The target is a bacterial ATPase BadF/BadG/BcrA/BcrD type domain-containing protein.

Target sequence: MRLYAGIDIGSCTTKAVVIDQEGNMVGSHVRRSGINYQETAREALDIAFGGRGWDGIAIISTGYGRHSIDFVSEAKTEIACHARGGFAHVPQAMTLVDIGGQDSKVIKLDDQGHRIDFKMNRKCAAGTGTFIEEIAAKLDLPLDLLDGMARKAQKRVKIGSYCTVFASTEILALIRAGVSPEELVRGMFESVVDRVMEMVPIADLVLLCGGVVQYNPIVADIFKARISGEVIVPPHPQLTGAYGAALFARELVG

Starting minibinder: RRRLMTFEELSDEAKELYYTERYDEALAVIYRYRRDNPNAGPEARRFIKKYLKLIAAKRRARQ

Predicted starting complex, target first:
Amino acid sequence: MRLYAGIDIGSCTTKAVVIDQEGNMVGSHVRRSGINYQETAREALDIAFGGRGWDGIAIISTGYGRHSIDFVSEAKTEIACHARGGFAHVPQAMTLVDIGGQDSKVIKLDDQGHRIDFKMNRKCAAGTGTFIEEIAAKLDLPLDLLDGMARKAQKRVKIGSYCTVFASTEILALIRAGVSPEELVRGMFESVVDRVMEMVPIADLVLLCGGVVQYNPIVADIFKARISGEVIVPPHPQLTGAYGAALFARELVG
Amino acid sequence: RRRLMTFEELSDEAKELYYTERYDEALAVIYRYRRDNPNAGPEARRFIKKYLKLIAAKRRARQ
Repeated sequence: MRLYAGIDIGSCTTKAVVIDQEGNMVGSHVRRSGINYQETAREALDIAFGGRGWDGIAIISTGYGRHSIDFVSEAKTEIACHARGGFAHVPQAMTLVDIGGQDSKVIKLDDQGHRIDFKMNRKCAAGTGTFIEEIAAKLDLPLDLLDGMARKAQKRVKIGSYCTVFASTEILALIRAGVSPEELVRGMFESVVDRVMEMVPIADLVLLCGGVVQYNPIVADIFKARISGEVIVPPHPQLTGAYGAALFARELVG
Repeated sequence: RRRLMTFEELSDEAKELYYTERYDEALAVIYRYRRDNPNAGPEARRFIKKYLKLIAAKRRARQ
């Protein structure tokens, strides 16, 4: 069986994906990136390969740390890999939205899968997993409860701040006004979607990717309520970039 | 022997590095592309001119 791999080295998480010749995902792993990207990437690949050797196998790196790894065949941008992986899941013109730990990106693809444009936002944690984590920490809430809490909210409250510093002040004011934890958590997810939607006009079809989408399904529901077009969440939305890298690795051999 | 970077690849790499505030790496990618592609077309030349100006402005603002 011929195998290929992608390794997405994000500033927060490292994702490994292994595919066969048909493009089927046969292994994967997600873990914290830590401070040693090379060591973390090797370990993630070892696990994704299920303890098989991967010497001589084509591997493409992507993500923030893609150039910090010396054992890969080639490095490709996050944008290229998300576009490739997203189009493989949904071969149509689309707006691909990736809500990651430290950045968000919006990629516009034509009906051939070519990138028309893209935007990224890293400033002030706005529209990212870091924003969610910081707010949850201030409210003393476990991350795994947030989706359920947001679904219980009776009212929608607006959190207009663009960064965690100002959002914290705004949240304290809302608490003093009697806003429930559920309403605050829902408002937090609404704010994440707001910041992402401000980056670029959204096309009719949206593909939602990234760890925030993976672990917080309410985000997709908020998008669906706000746009007139179709909203799709691909299989394993957190792995879309690594999957695209694996597809490029298969193509590398020619 | 190293494969030459396409303009699409330059555009992706330089823009990502710019958006993530990795300005020295963005400059390095742009200068390498320009050196390796002296006959680059007008779209590539326009992109390079734009991003060299944007990066220079951002680096001055950090001082």

All structures and outcomes here are computed predictions, not experimental measurements.

The first mutant, R22M, replaces a binder loop arginine that rests against the target's Y64 and hydrogen-bonds to its backbone. The predicted interface is less stable, so the starting design remains the current lead. The mutant cannot be placed reliably, but methionine's side chain donates no hydrogen bond, which may explain the loss.

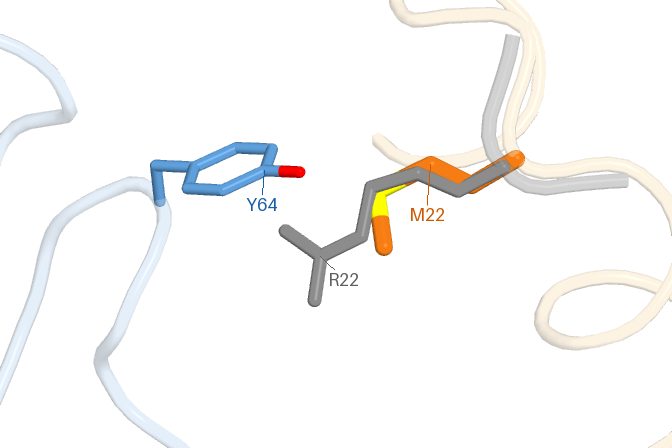
R22M beside target Y64, with the old side chain gray, the new one orange and target residues blue. Each close-up shows one of several predicted models, with close polar atoms joined by dashes; only those that persist from model to model count as bonds in the text.

E13R and E16S change two glutamates on the binder's first helix. Both form salt bridges with target R66 and touch T77; E13 also hydrogen-bonds to target H67, and E16 to the backbone of target E78. Predicted engagement fades sharply, leaving no dependable pose. Removing both negative charges and adding a positive one probably turns attraction to R66 into repulsion.

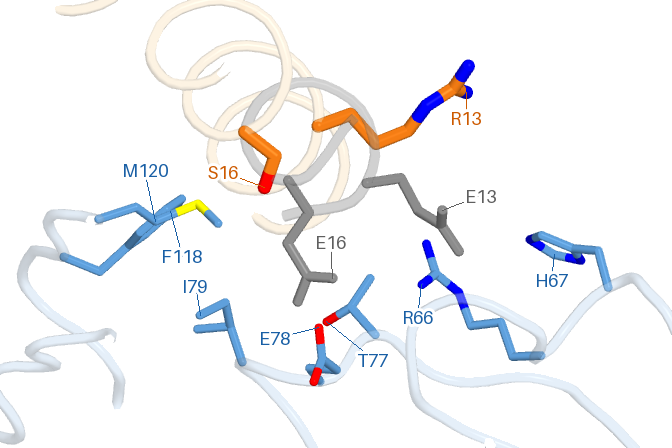
E13R and E16S near target R66, H67, T77 and E78.

E16Q alters just one of those partners of target R66. The modelled grip is looser than before, and the binder's position becomes uncertain. Glutamine keeps roughly the same shape, so the charge seems to matter, even with the target's acidic E78 nearby.

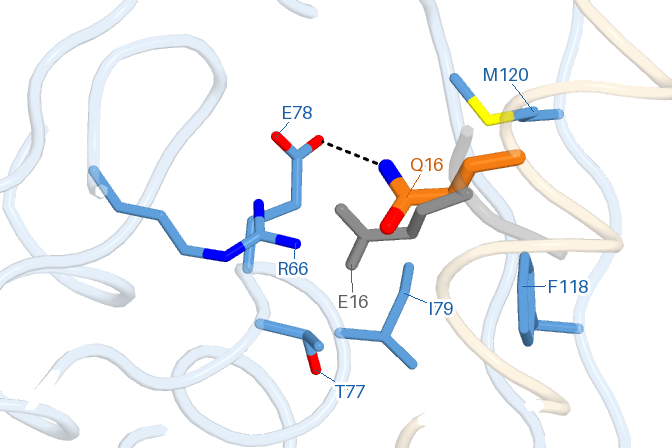
E16Q among target R66, T77, E78 and M120.

R3Y and E21M change binder loop residues: R3 pairs with target E74 while lying near target K76, and E21 has no steady contact. This binder is predicted to grip worse, with no clear placement. Losing the salt bridge could be responsible, though neither change is tested alone.

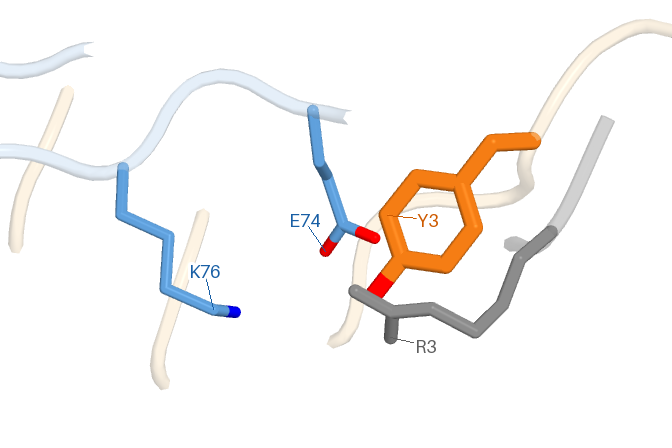
R3Y with target E74 and K76.

The next mutant combines R3L, D12E, E13Y and E16Y, at residues that form salt bridges with the target's E74, R115 and, for both glutamates, R66. The computed interface is far less stable. No trustworthy structure emerges, but two bulky, neutral tyrosines seem poor replacements for the acids facing R66.

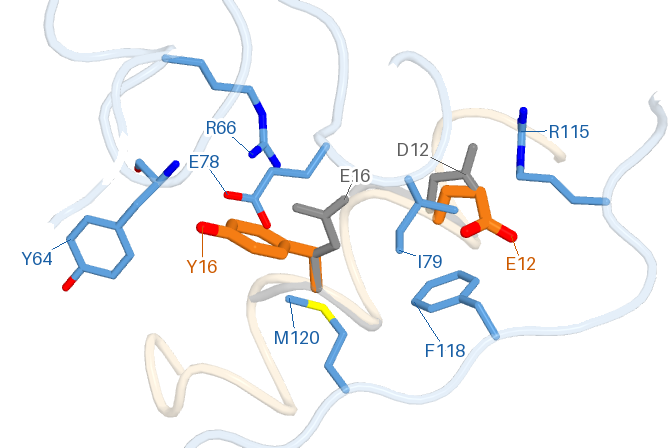
E16Y and D12E laid onto the earlier design's pose, near target R66, E78 and R115.

E13N, K15Q, E21R and R22F come together. Binder K15 pairs with target D117 and touches F118, while E13 and R22 hold target R66 and Y64. Engagement is expected to fall steeply, and the new contacts are unresolved. Giving up several polar interactions at once is a plausible cause.

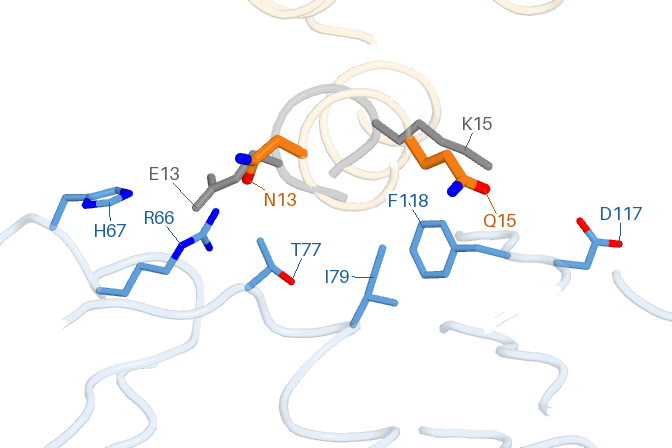
E13N and K15Q near target R66, H67, D117 and F118.

E9Y, E16H, T20D and R22L revisit binder E16 and R22, along with E9, which pairs with target K76, and T20, which touches target R122. The predicted grip is much looser, without a settled pose. Losing the charge at position 16 may contribute, as E16Q suggests.

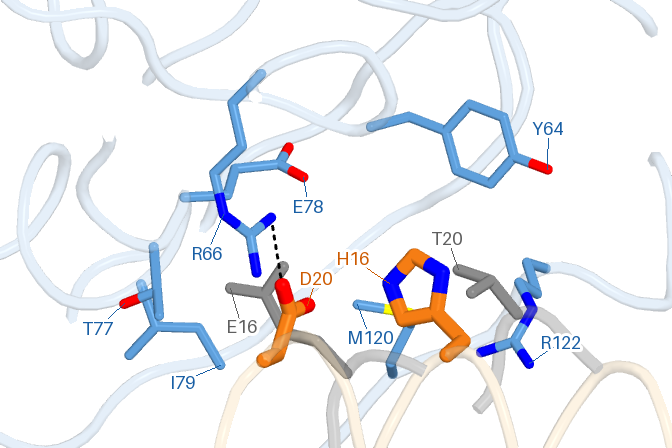
E16H and T20D near target R66, E78 and R122.

E8R and R22Y replace the binder's salt-bridge partner for target R115 and its hydrogen-bond donor to target Y64. With them, the binder is modelled to grip far worse and cannot be positioned with confidence. An arginine facing R115 would likely be repelled, although the tyrosine may share the blame.

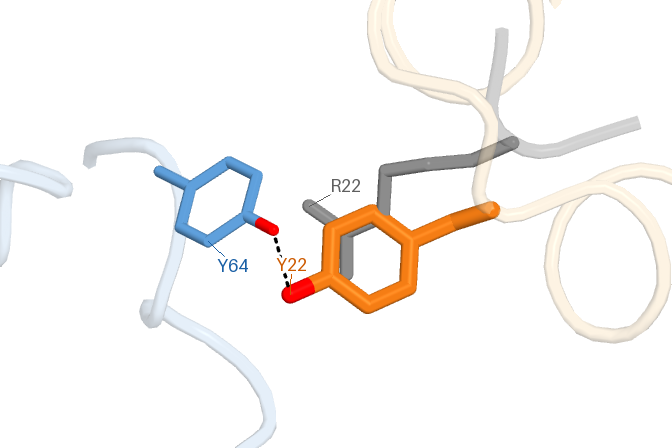
R22Y beside target Y64.

R3S, E13N, E16M and E21V change the binder's partners for target E74 and R66, plus a loop residue without steady contacts. The predicted interface is much less stable, and its geometry is unclear. As in earlier mutants, stripping both acids from around R66 probably costs a great deal.

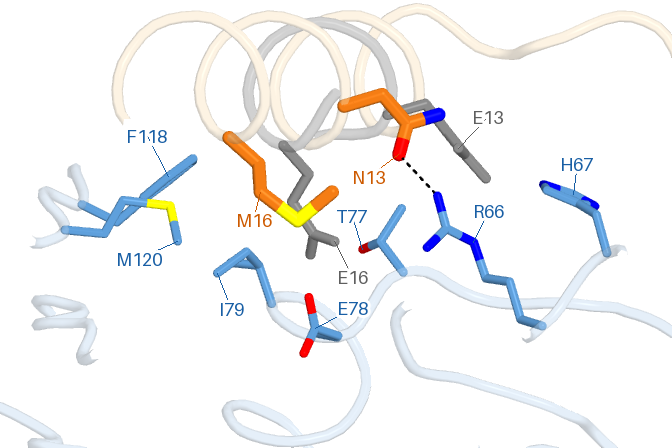
E16M and E13N near target R66, H67, T77 and E78.

T20Y enlarges the first-helix threonine touching target R122, and A40P changes a binder loop residue with no steady contact. Predicted engagement intensifies, and this mutant becomes the current lead, carrying both changes forward. Y20 nestles among the target's Y64, E78, M120 and R122 and hydrogen-bonds to E78 and D103. Its ring plausibly fills space that threonine cannot reach. P40 stays off the interface, though an effect on the binder's shape cannot be excluded.

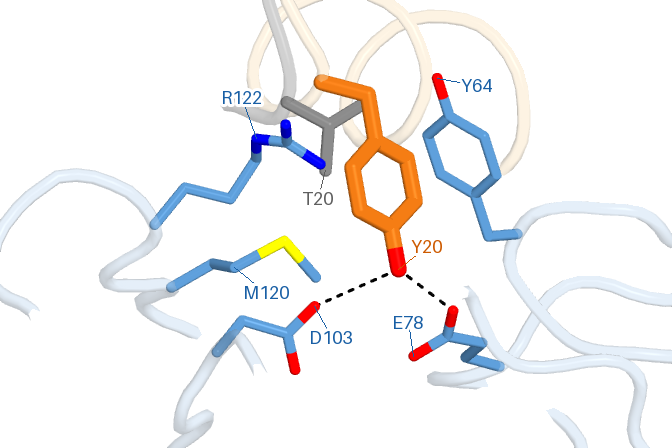
T20Y among target Y64, E78, D103, M120 and R122.

E13Q neutralizes the binder glutamate contacting target R66, H67 and T77. The computed grip is looser than the current lead's. Q13 keeps only the T77 contact, while binder E16 loses a hydrogen bond to the backbone of target I79, and Y20 loses its bond to target D103. The charge may therefore help seat the rest of the helix.

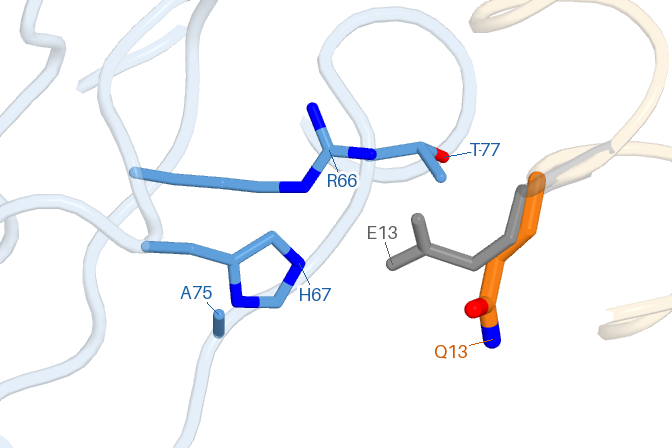
E13Q near target R66, H67 and T77.

E8S, E13I, E21H and R22Y replace binder residues that contact target R115, R66, K123 and Y64, respectively; E21 has gained its salt bridge in the current lead. This binder is expected to grip far worse. No reliable arrangement is found, perhaps because so much charge pairing disappears together.

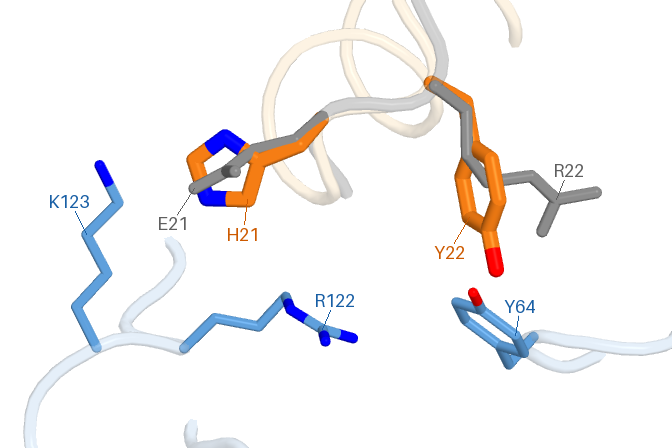
R22Y and E21H laid onto the earlier design's pose, near target Y64, R122 and K123.

K15L changes a first-helix lysine that still touches target F118 but no longer pairs with D117. The modelled interface is more stable, and K15L joins the current lead. L15 keeps the F118 contact, and leucine probably suits that aromatic surface better than an unpaired charge does. Nearby, binder S11 gains a hydrogen bond to target R115 and binder D12 reaches target I79, while E8 loses its salt bridge to R115.

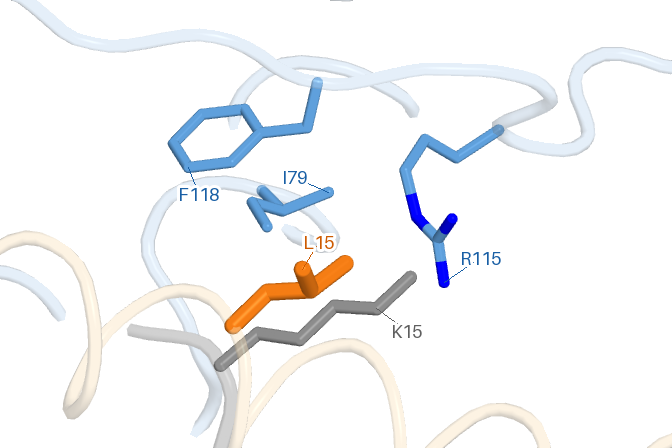
K15L with target I79, R115 and F118.

S11T, E16M, Y19F and R22K alter that serine, the binder's E16 and R22 contacts with target R66 and Y64, and Y19, which lies against target F118 and M120. Predicted engagement drops sharply, with no credible pose. Three changes are chemically mild, making the lost charge at position 16 the natural suspect, but the others are not cleared.

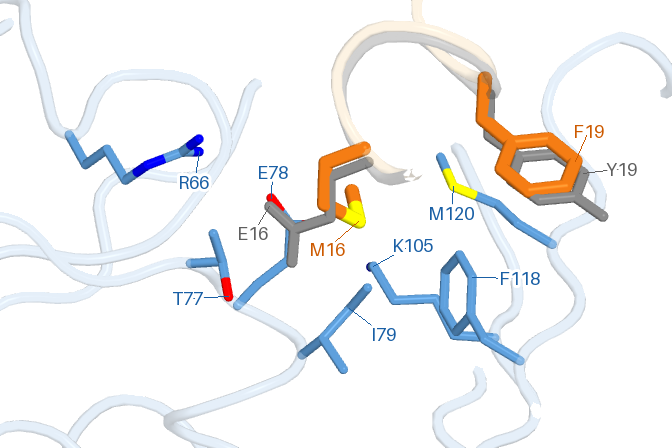
E16M and Y19F near target R66, E78, F118 and M120.

E13M and Y20F remove the binder carboxylate facing target R66 and H67 and the hydroxyl bonded to target E78. The predicted grip is looser than before. M13 only grazes target T77, and F20 keeps target Y64, M120 and R122 but loses E78. Binder E16 also loses its hydrogen bonds to the target backbone, although L15 gains contact with target R115. Nonpolar contact apparently fails to replace the polar bonds, but the two changes cannot be separated.

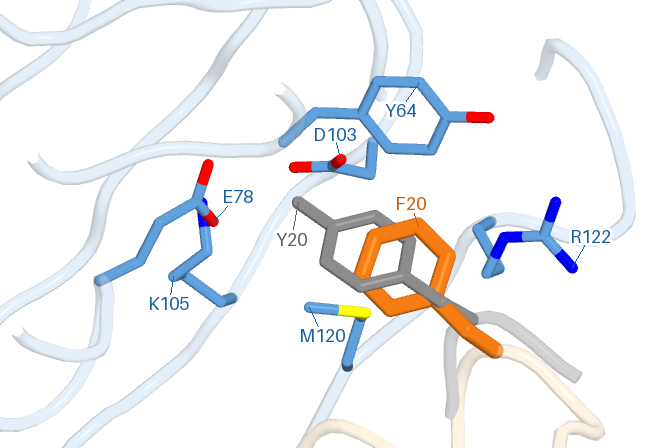
Y20F among target Y64, E78, M120 and R122.

R1G, S11F, L17A and A56L follow. Of these binder positions, only S11 has a steady contact, its hydrogen bond to target R115. With these changes, the binder is predicted to grip better, and all four are kept. F11 lies along the target's R115, I116, D117 and F118, while the other three still make no steady contact. Binder E8 regains its salt bridge to R115 and D12 reaches target A80, as R3 and E9 lose their bridges to target E74 and K76. The ring's broad contact is the likeliest explanation, though no mutant isolates it.

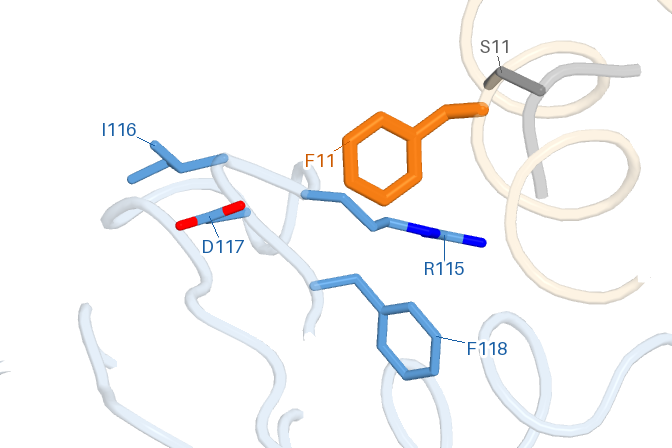
S11F along target R115, I116, D117 and F118.

This mutant is the best design overall. It carries R1G, S11F, K15L, L17A, T20Y, A40P and A56L, has a confidently modelled interface, and is predicted to bind far better than the start.

Final sequence: GRRLMTFEELFDEALEAYYYERYDEALAVIYRYRRDNPNPGPEARRFIKKYLKLILAKRRARQ

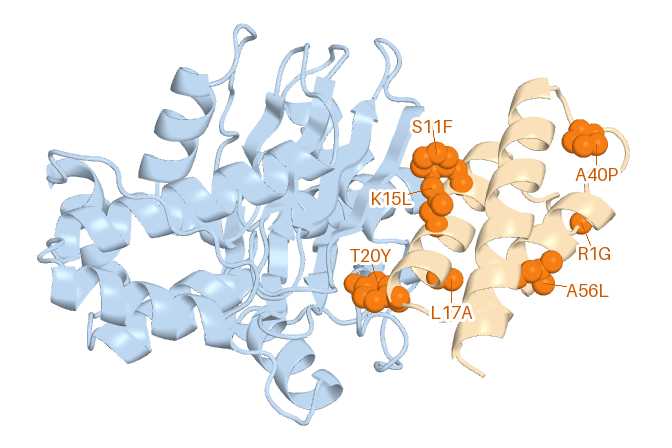
The final complex, with the target pale blue, the binder pale orange and side chains that differ from the start as orange spheres.

The predictions favor a binder whose first helix combines acids with large nonpolar side chains. E8 and D12 pair with target R115, and E16 pairs with target R66 while bonding to the backbone of E78. F11, L15 and Y19 cover the target strand around F118. At position 20, tyrosine offers both a ring for target Y64, M120 and R122 and a hydroxyl for target E78.

They disfavor removing the negative charge at binder positions 13 or 16, even with glutamine, and every mutant replacing R22 fares worse. E13 and R22 show no steady contacts in the final model, so the case for keeping them rests on earlier designs. Avoid trading several salt bridges away at once; the favored pattern keeps the acids facing the target's arginines and adds bulk where small or unpaired side chains face its nonpolar surface.